# Minibinder mutations at an arginine-rich site on tomato SELF-PRUNING

An arginine on a surface loop marks this site on the tomato protein SELF-PRUNING. Further arginines add positive charge, while a leucine and two phenylalanines offer nonpolar surface.

Target sequence: MASKMCEPLVIGRVIGEVVDYFCPSVKMSVVYNNNKHVYNGHEFFPSSVTSKPRVEVHGGDLRSFFTLIMIDPDVPGPSDPYLREHLHWIVTDIPGTTDCSFGREVVGYEMPRPNIGIHRFVFLLFKQKKRQTISSAPVSRDQFSSRKFSEENELGSPVAAVFFNCQRETAARRR

Starting binder, 83 residues: SSAAEAQLKKMKDTLGEIDGMPLLTEESKELVRDLLEYQIEQFQKGKLTVEEAQKKFAEFMPIVEQLAREDAEAAAREAAGNQ

Structure prediction before any mutation:
């Protein structure tokens, strides 16, 4: 049962390249522009993801707190991602059963701007041990390590993940 | 702007009322204050439109009600268990 829930993440190599295997314990919904739901492996135009999405946490309770991280592991491109990872967004202290608008935006949303190839844009959700676990933003968005960030802040393994694919708008529209 | 002033006043008035809410525990009051203070801050910084602030405040109130129900139920269970 749990392996079927992770299968798209394994096929998409999010499990393996970005995070280790984990057991999802929370459902996370990511919706752009009120109606464009993110499903693993679906492709979005850059113009559809310019503004931050609504991210709902369907799990825990109002006294559980979650950290959301959005990253691009495919920088500068998926064939040779030597600048992995680029950090796009961090929201902390999201109460369970609510959405990211009730959390604290530690790193502002930076819209996807893939230039070379098709990039994965990965949302990772972590359960915090207590409120206010993360007090400061990372120094840089470049060569970010979500694994190191999680270790340094004792976030453990993800409790949910979802990703979409995105490529430069002109390339996407020729297809 | 009078709509923005009205909304900010509504949020700040509610913030001032939290300490007097009899059903909430101190832990729940702290959480509710923290959430509302952050919304006020974001609104004052211009990071929310009036419409966005109105919507978030409307979504906030059910959270307060749910916490109050949970806290009241916990208090009732404790009182019954002590008899």

The loop arginine, target Arg63, initially meets binder Ser28, Glu70 and Asp71. Binder helix 2 also lies against target Phe65 and Arg104, and helix 3 against Leu62 and Phe102. All structures and effects here are computed, and none is measured in a laboratory. Each step mutates the reference, meaning the best binder so far.

## 1. Glu59Leu

Glu59Leu has a negative predicted effect and is discarded. This helix 3 glutamate rests on target Phe102, near the like-charged Asp99. Leucine removes that possible repulsion but only grazes target Phe102 and Arg54. Binder Asp34 and Lys56 also lose polar interactions, which may outweigh new packing along helix 2.

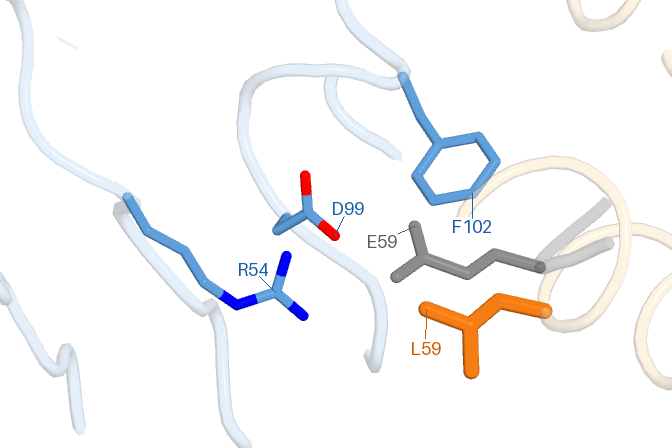
Glu59Leu with target Arg54, Asp99 and Phe102, showing the old side chain in gray, the new one in orange and target residues in blue. Each close-up shows one of several predicted models, with close polar atoms joined by dashes; the text counts only contacts that most of the models share.

## 2. Lys29Arg, Ala58Glu, Ala80Glu

Together, Lys29Arg, Ala58Glu and Ala80Glu are predicted to be neutral, so the reference stands. None of these helical positions holds a steady target contact before or after. Binder Asp34 loses its salt bridge to target Arg104 at no evident cost.

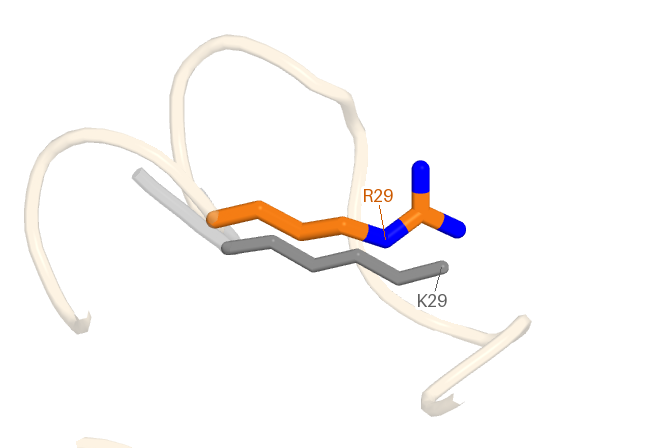
Lys29Arg, with no target residue near enough to draw.

## 3. Ser28Tyr, Tyr38Glu, Lys56Ile

For Ser28Tyr, Tyr38Glu and Lys56Ile, the predicted effect is strongly negative, and none is kept. In the reference, Ser28 hydrogen-bonds to target Arg63, Tyr38 to the backbone of target Glu105, and Lys56 to that of Ser101. Tyr38 also lies against target Arg104. The mutant cannot be placed reliably, so disruption of these contacts is plausible but no single mutation can be blamed.

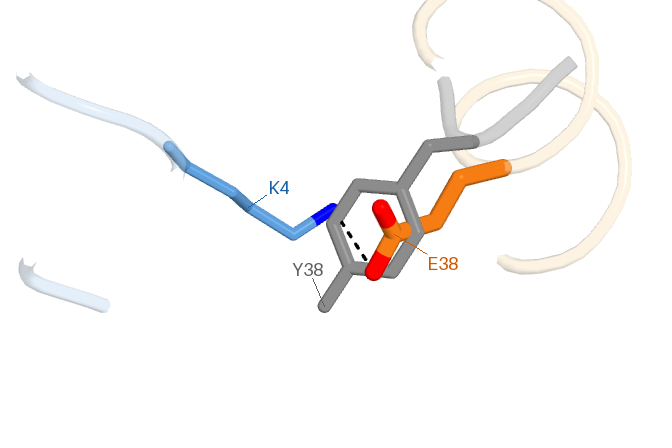
Tyr38Glu and target Lys4, with the old binder superimposed on the new pose.

## 4. Ser28Asp, Ala80Ser

Ser28Asp with Ala80Ser has a positive predicted effect, and both enter the reference. On helix 2, aspartate turns the hydrogen bond with target Arg63 into a salt bridge, although binder Asp34 loses its bridge to target Arg104. Position 80 stays out of contact, making charge pairing at 28 the likelier cause, but the two mutations are not tested separately.

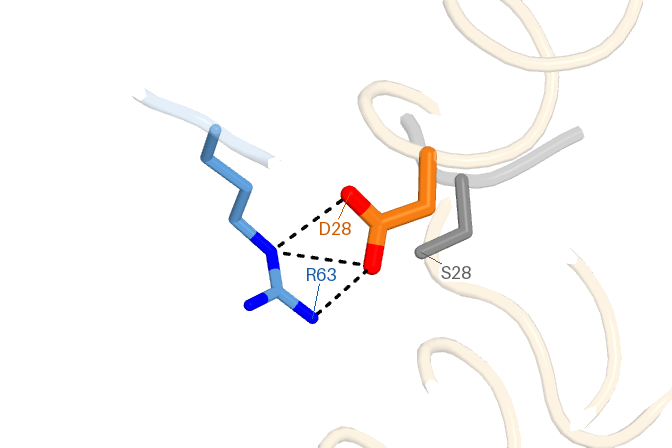
Ser28Asp with target Arg63.

## 5. Leu35Trp, Gln39Val, Glu59Ile

Combining Leu35Trp, Gln39Val and Glu59Ile gives a strongly negative predicted effect, and the set is dropped. The original residues only brush target Phe102. Trp35 and Ile59 now press against it, with Trp35 also hydrogen-bonding to its backbone, while Val39 loses touch. These mostly closer contacts do not explain the decline.

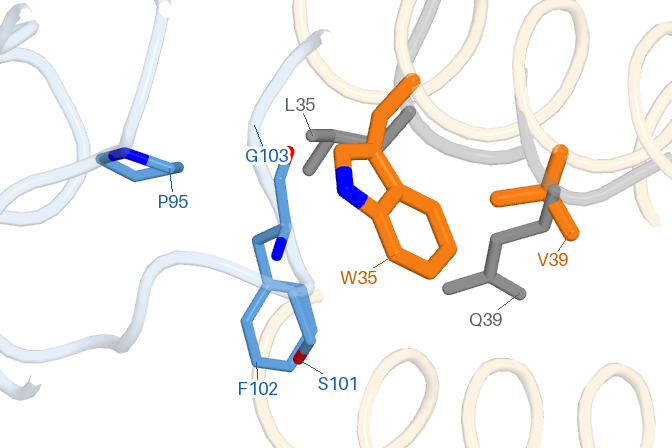
Leu35Trp and Gln39Val with target Pro95, Ser101, Phe102 and Gly103.

## 6. Leu23Gly, Lys56Arg

Leu23Gly and Lys56Arg leave the prediction essentially unchanged and are not adopted. Loop position 23 has no lasting target contact either way. Arg56 replaces lysine's hydrogen bonds to target Ser101 with packing and approaches the positive target Lys52. New contacts from binder Asp34, Leu35 and Gln39 may offset any cost.

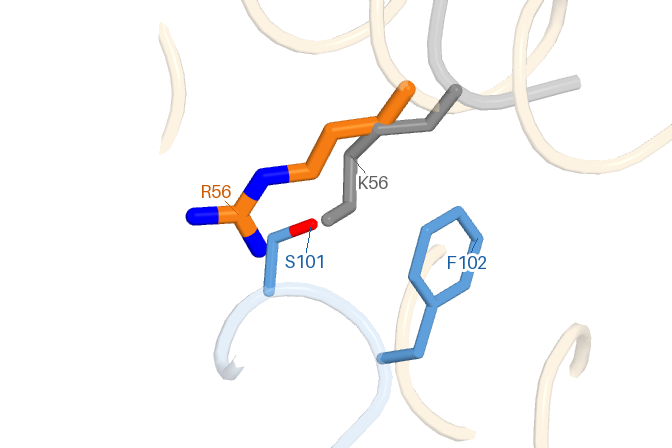
Lys56Arg with target Ser101 and Phe102.

## 7. Tyr38Asp

The predicted effect of Tyr38Asp is negative, so tyrosine stays. Its packing against target Arg104 and its hydrogen bond to the Glu105 backbone give way to a glancing contact with target Gly103. An acid might seem suited to a neighboring arginine, but aspartate probably lacks the reach and broad surface that tyrosine supplies.

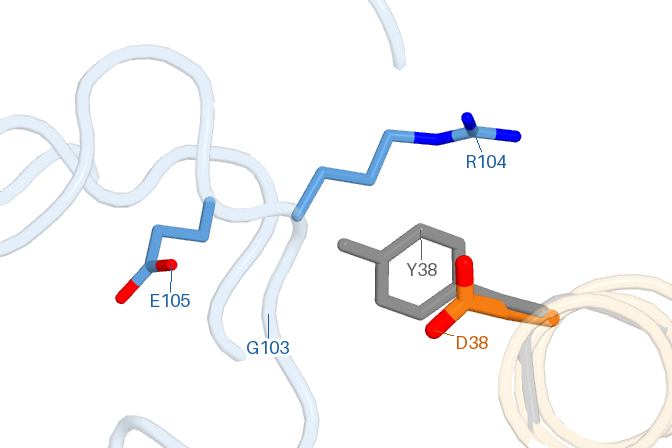
Tyr38Asp with target Gly103, Arg104 and Glu105.

## 8. Asp28Tyr, Leu31Tyr, Asp71Glu

Asp28Tyr, Leu31Tyr and Asp71Glu produce a large negative predicted effect and are rejected. In the reference, Asp28 and Asp71 form salt bridges with target Arg63, and Leu31 sits on target Phe65. The mutant has no trustworthy modelled placement. Lost charge at 28 and crowding by the new rings are possible causes.

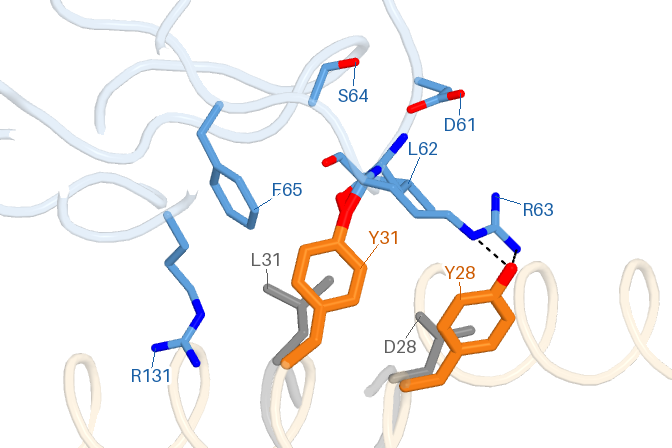
Leu31Tyr and Asp28Tyr with target Asp61, Leu62, Arg63, Ser64, Phe65 and Arg131.

## 9. Ile63Tyr, Gln66Trp

With Ile63Tyr and Gln66Trp, the predicted effect is strongly negative, and the reference is retained. Both original helix 3 residues lie against target Leu62, and Ile63 also meets target Phe102. Where the mutant would sit is uncertain. One or both aromatic side chains may be too bulky for this patch.

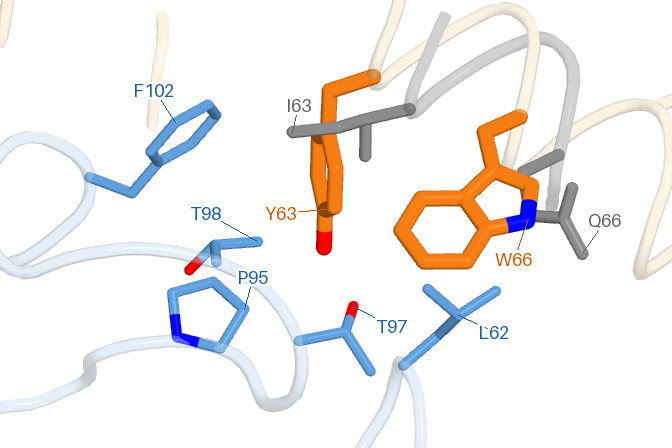
Ile63Tyr and Gln66Trp with target Leu62, Pro95, Thr97, Thr98 and Phe102.

## 10. Glu30Phe, Glu59Met

Pairing Glu30Phe with Glu59Met has a negative predicted effect, and neither is kept. Marginal contacts become real packing, Phe30 against target Arg131 and Met59 against target Phe102, so the contacts alone do not account for the result. Removing two acids may weaken the electrostatic match to this basic site.

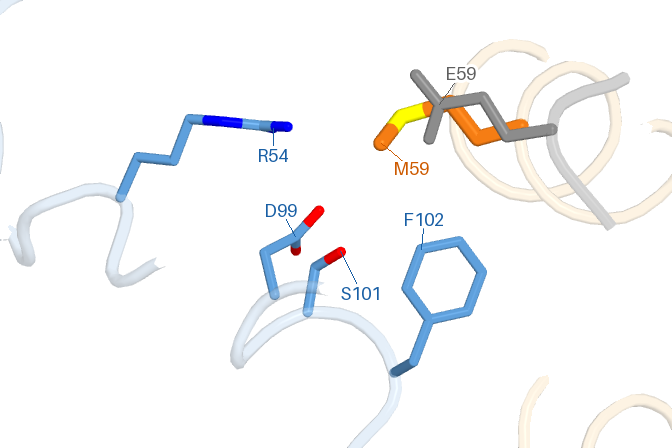
Glu59Met with target Arg54, Asp99, Ser101 and Phe102.

## 11. Asp28Ser, Gln39Met, Ala58Glu

Asp28Ser, Gln39Met and Ala58Glu have no appreciable predicted effect, leaving the reference in place. Position 28 returns from a salt bridge to a hydrogen bond with target Arg63, while Met39 and Glu58 make no stable contact. Either the bridge matters less than step 4 suggests, or the accompanying mutations compensate.

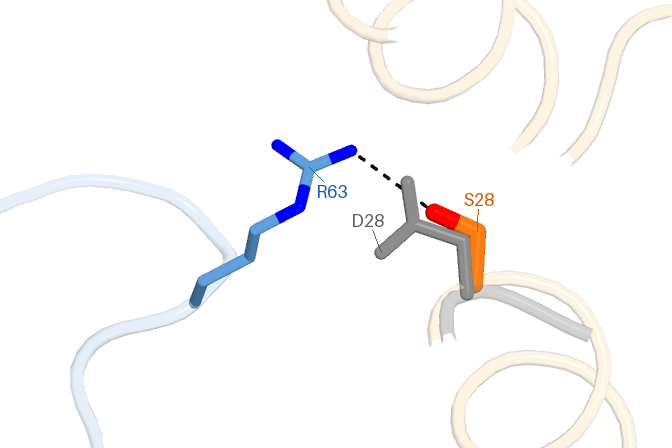
Asp28Ser with target Arg63.

## 12. Lys29Arg, Gln44Glu, Asn82Glu

For Lys29Arg, Gln44Glu and Asn82Glu, the predicted effect is neutral, and none carries forward. These positions do not engage the target in either design. Elsewhere, binder Glu41 gains a salt bridge to target Arg104 and binder Lys56 meets target Phe102, without net benefit.

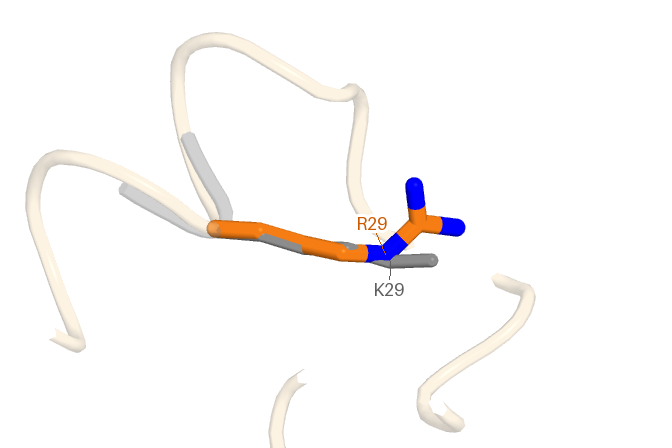
Lys29Arg, with no target residue within drawing range.

## 13. Lys56Arg

Lys56Arg alone has a slightly positive predicted effect and joins the reference. Arginine lies against target Ser101, where lysine formed hydrogen bonds, and binder Lys55 comes near the like-charged target Arg54. Neither change clearly explains a gain, and the neutral result alongside Leu23Gly in step 6 also suggests that any advantage is small.

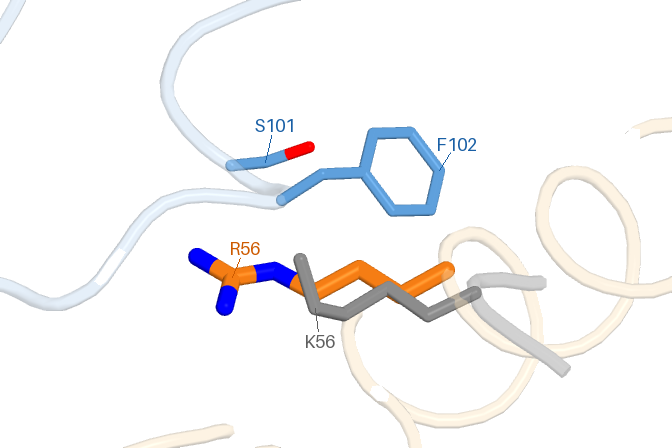
Lys56Arg beside target Ser101 and Phe102.

## 14. Lys10Leu, Gln39Met, Gln83Asn

Lys10Leu, Gln39Met and Gln83Asn yield a slightly positive predicted effect, and all are carried forward. Position 10 on helix 1 and the terminal position 83 remain off the interface, while Met39 skims target Phe102 as glutamine did. The contacts reveal neither a reason nor which mutation is responsible.

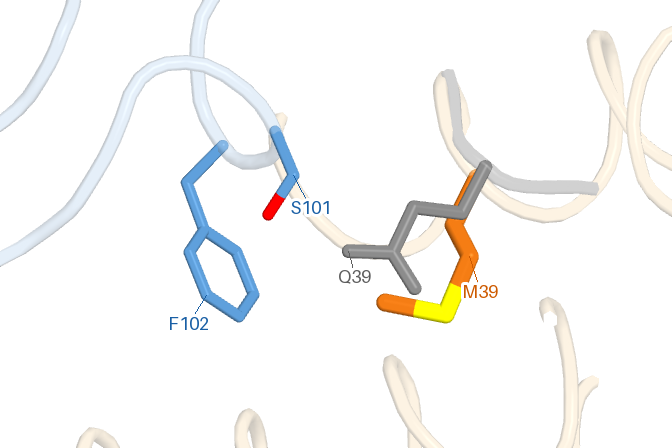
Gln39Met with target Ser101 and Phe102.

## 15. Glu30Gln, Tyr38Thr, Arg56Gln

The predicted effect of Glu30Gln, Tyr38Thr and Arg56Gln is strongly negative, so the reference holds. Thr38 still meets target Arg104 but hydrogen-bonds to Arg131 instead of the Glu105 backbone. Gln30 loses a faint contact with target Arg131, while Gln56 preserves the contacts with target Ser101 and adds Phe102. Losing tyrosine plausibly contributes, given step 7, though its share is unknown.

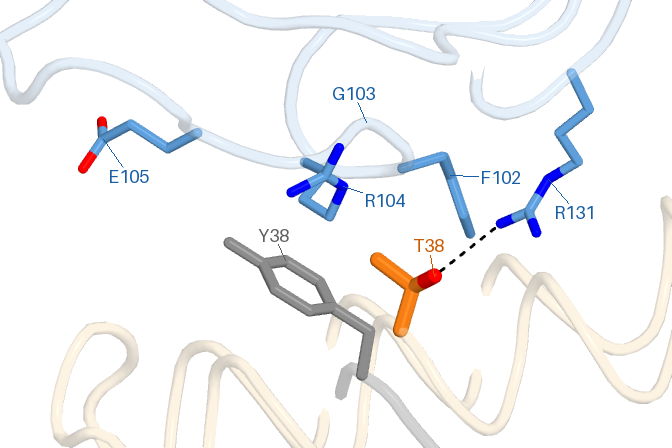
Tyr38Thr with target Phe102, Gly103, Arg104, Glu105 and Arg131.

## 16. Glu59Ile, Gln66Thr

Glu59Ile and Gln66Thr are neutral in the prediction and are not taken up. Ile59 maintains packing against target Phe102 without placing a charge near Asp99, and Thr66 still meets target Leu62. An acid at 59 therefore appears dispensable, at least in this combination.

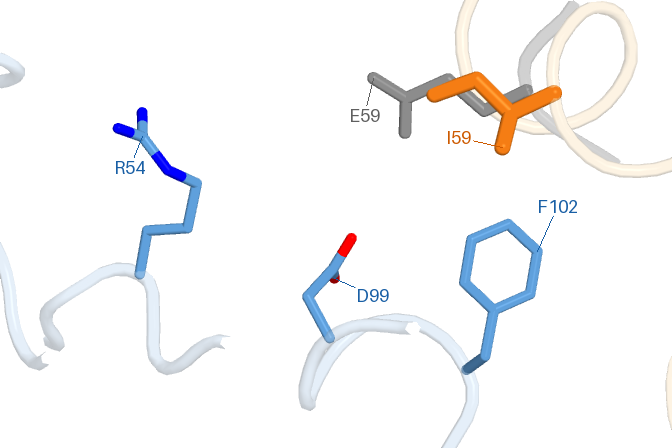
Glu59Ile with target Arg54, Asp99 and Phe102.

## Final design and site preferences

The best design is the reference from step 14: SSAAEAQLKLMKDTLGEIDGMPLLTEEDKELVRDLLEYMIEQFQKGKLTVEEAQKRFAEFMPIVEQLAREDAEAAAREASGNN

It carries Lys10Leu, Ser28Asp, Gln39Met, Lys56Arg, Ala80Ser and Gln83Asn. Relative to the start, their combined predicted effect is strongly positive, and the interface is modelled with confidence.

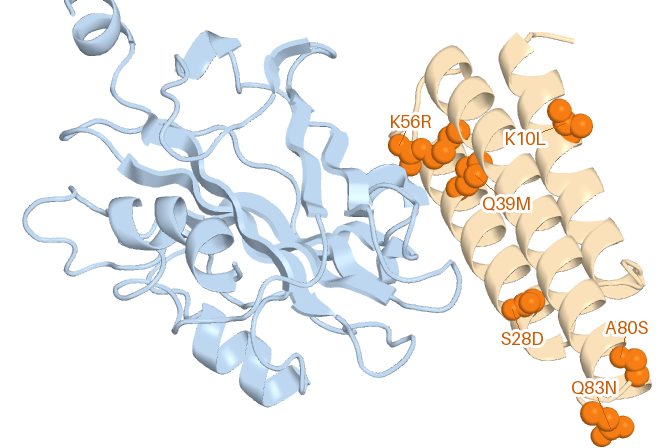
The final complex, with the target in pale blue, the binder in pale orange and side chains that differ from the start as orange spheres.

The predictions favor acidic binder residues facing the target's arginines: Asp28, Glu70 and Asp71 around target Arg63, and Asp34 at target Arg131. Serine remains workable at 28, and the case for the other acids rests mainly on their modelled contacts. At binder position 38 they favor tyrosine, which spans target Arg104 and the Glu105 backbone. At 56, arginine has a slight edge over lysine beside target Ser101.

On the nonpolar surface, the favored design uses medium-sized aliphatic side chains: Leu31 against target Phe65, and Leu35, Ile63 and Leu67 over the patch formed by target Phe102 and Leu62. Positions 59 and 66 tolerate some change, though a hydrophobic residue at 59 never brings a gain. The predictions argue against shortening Tyr38 or adding aromatic bulk at the interface. Every variant with a new ring at 28, 30, 31, 35, 63 or 66 fares worse, although each contains more than one mutation.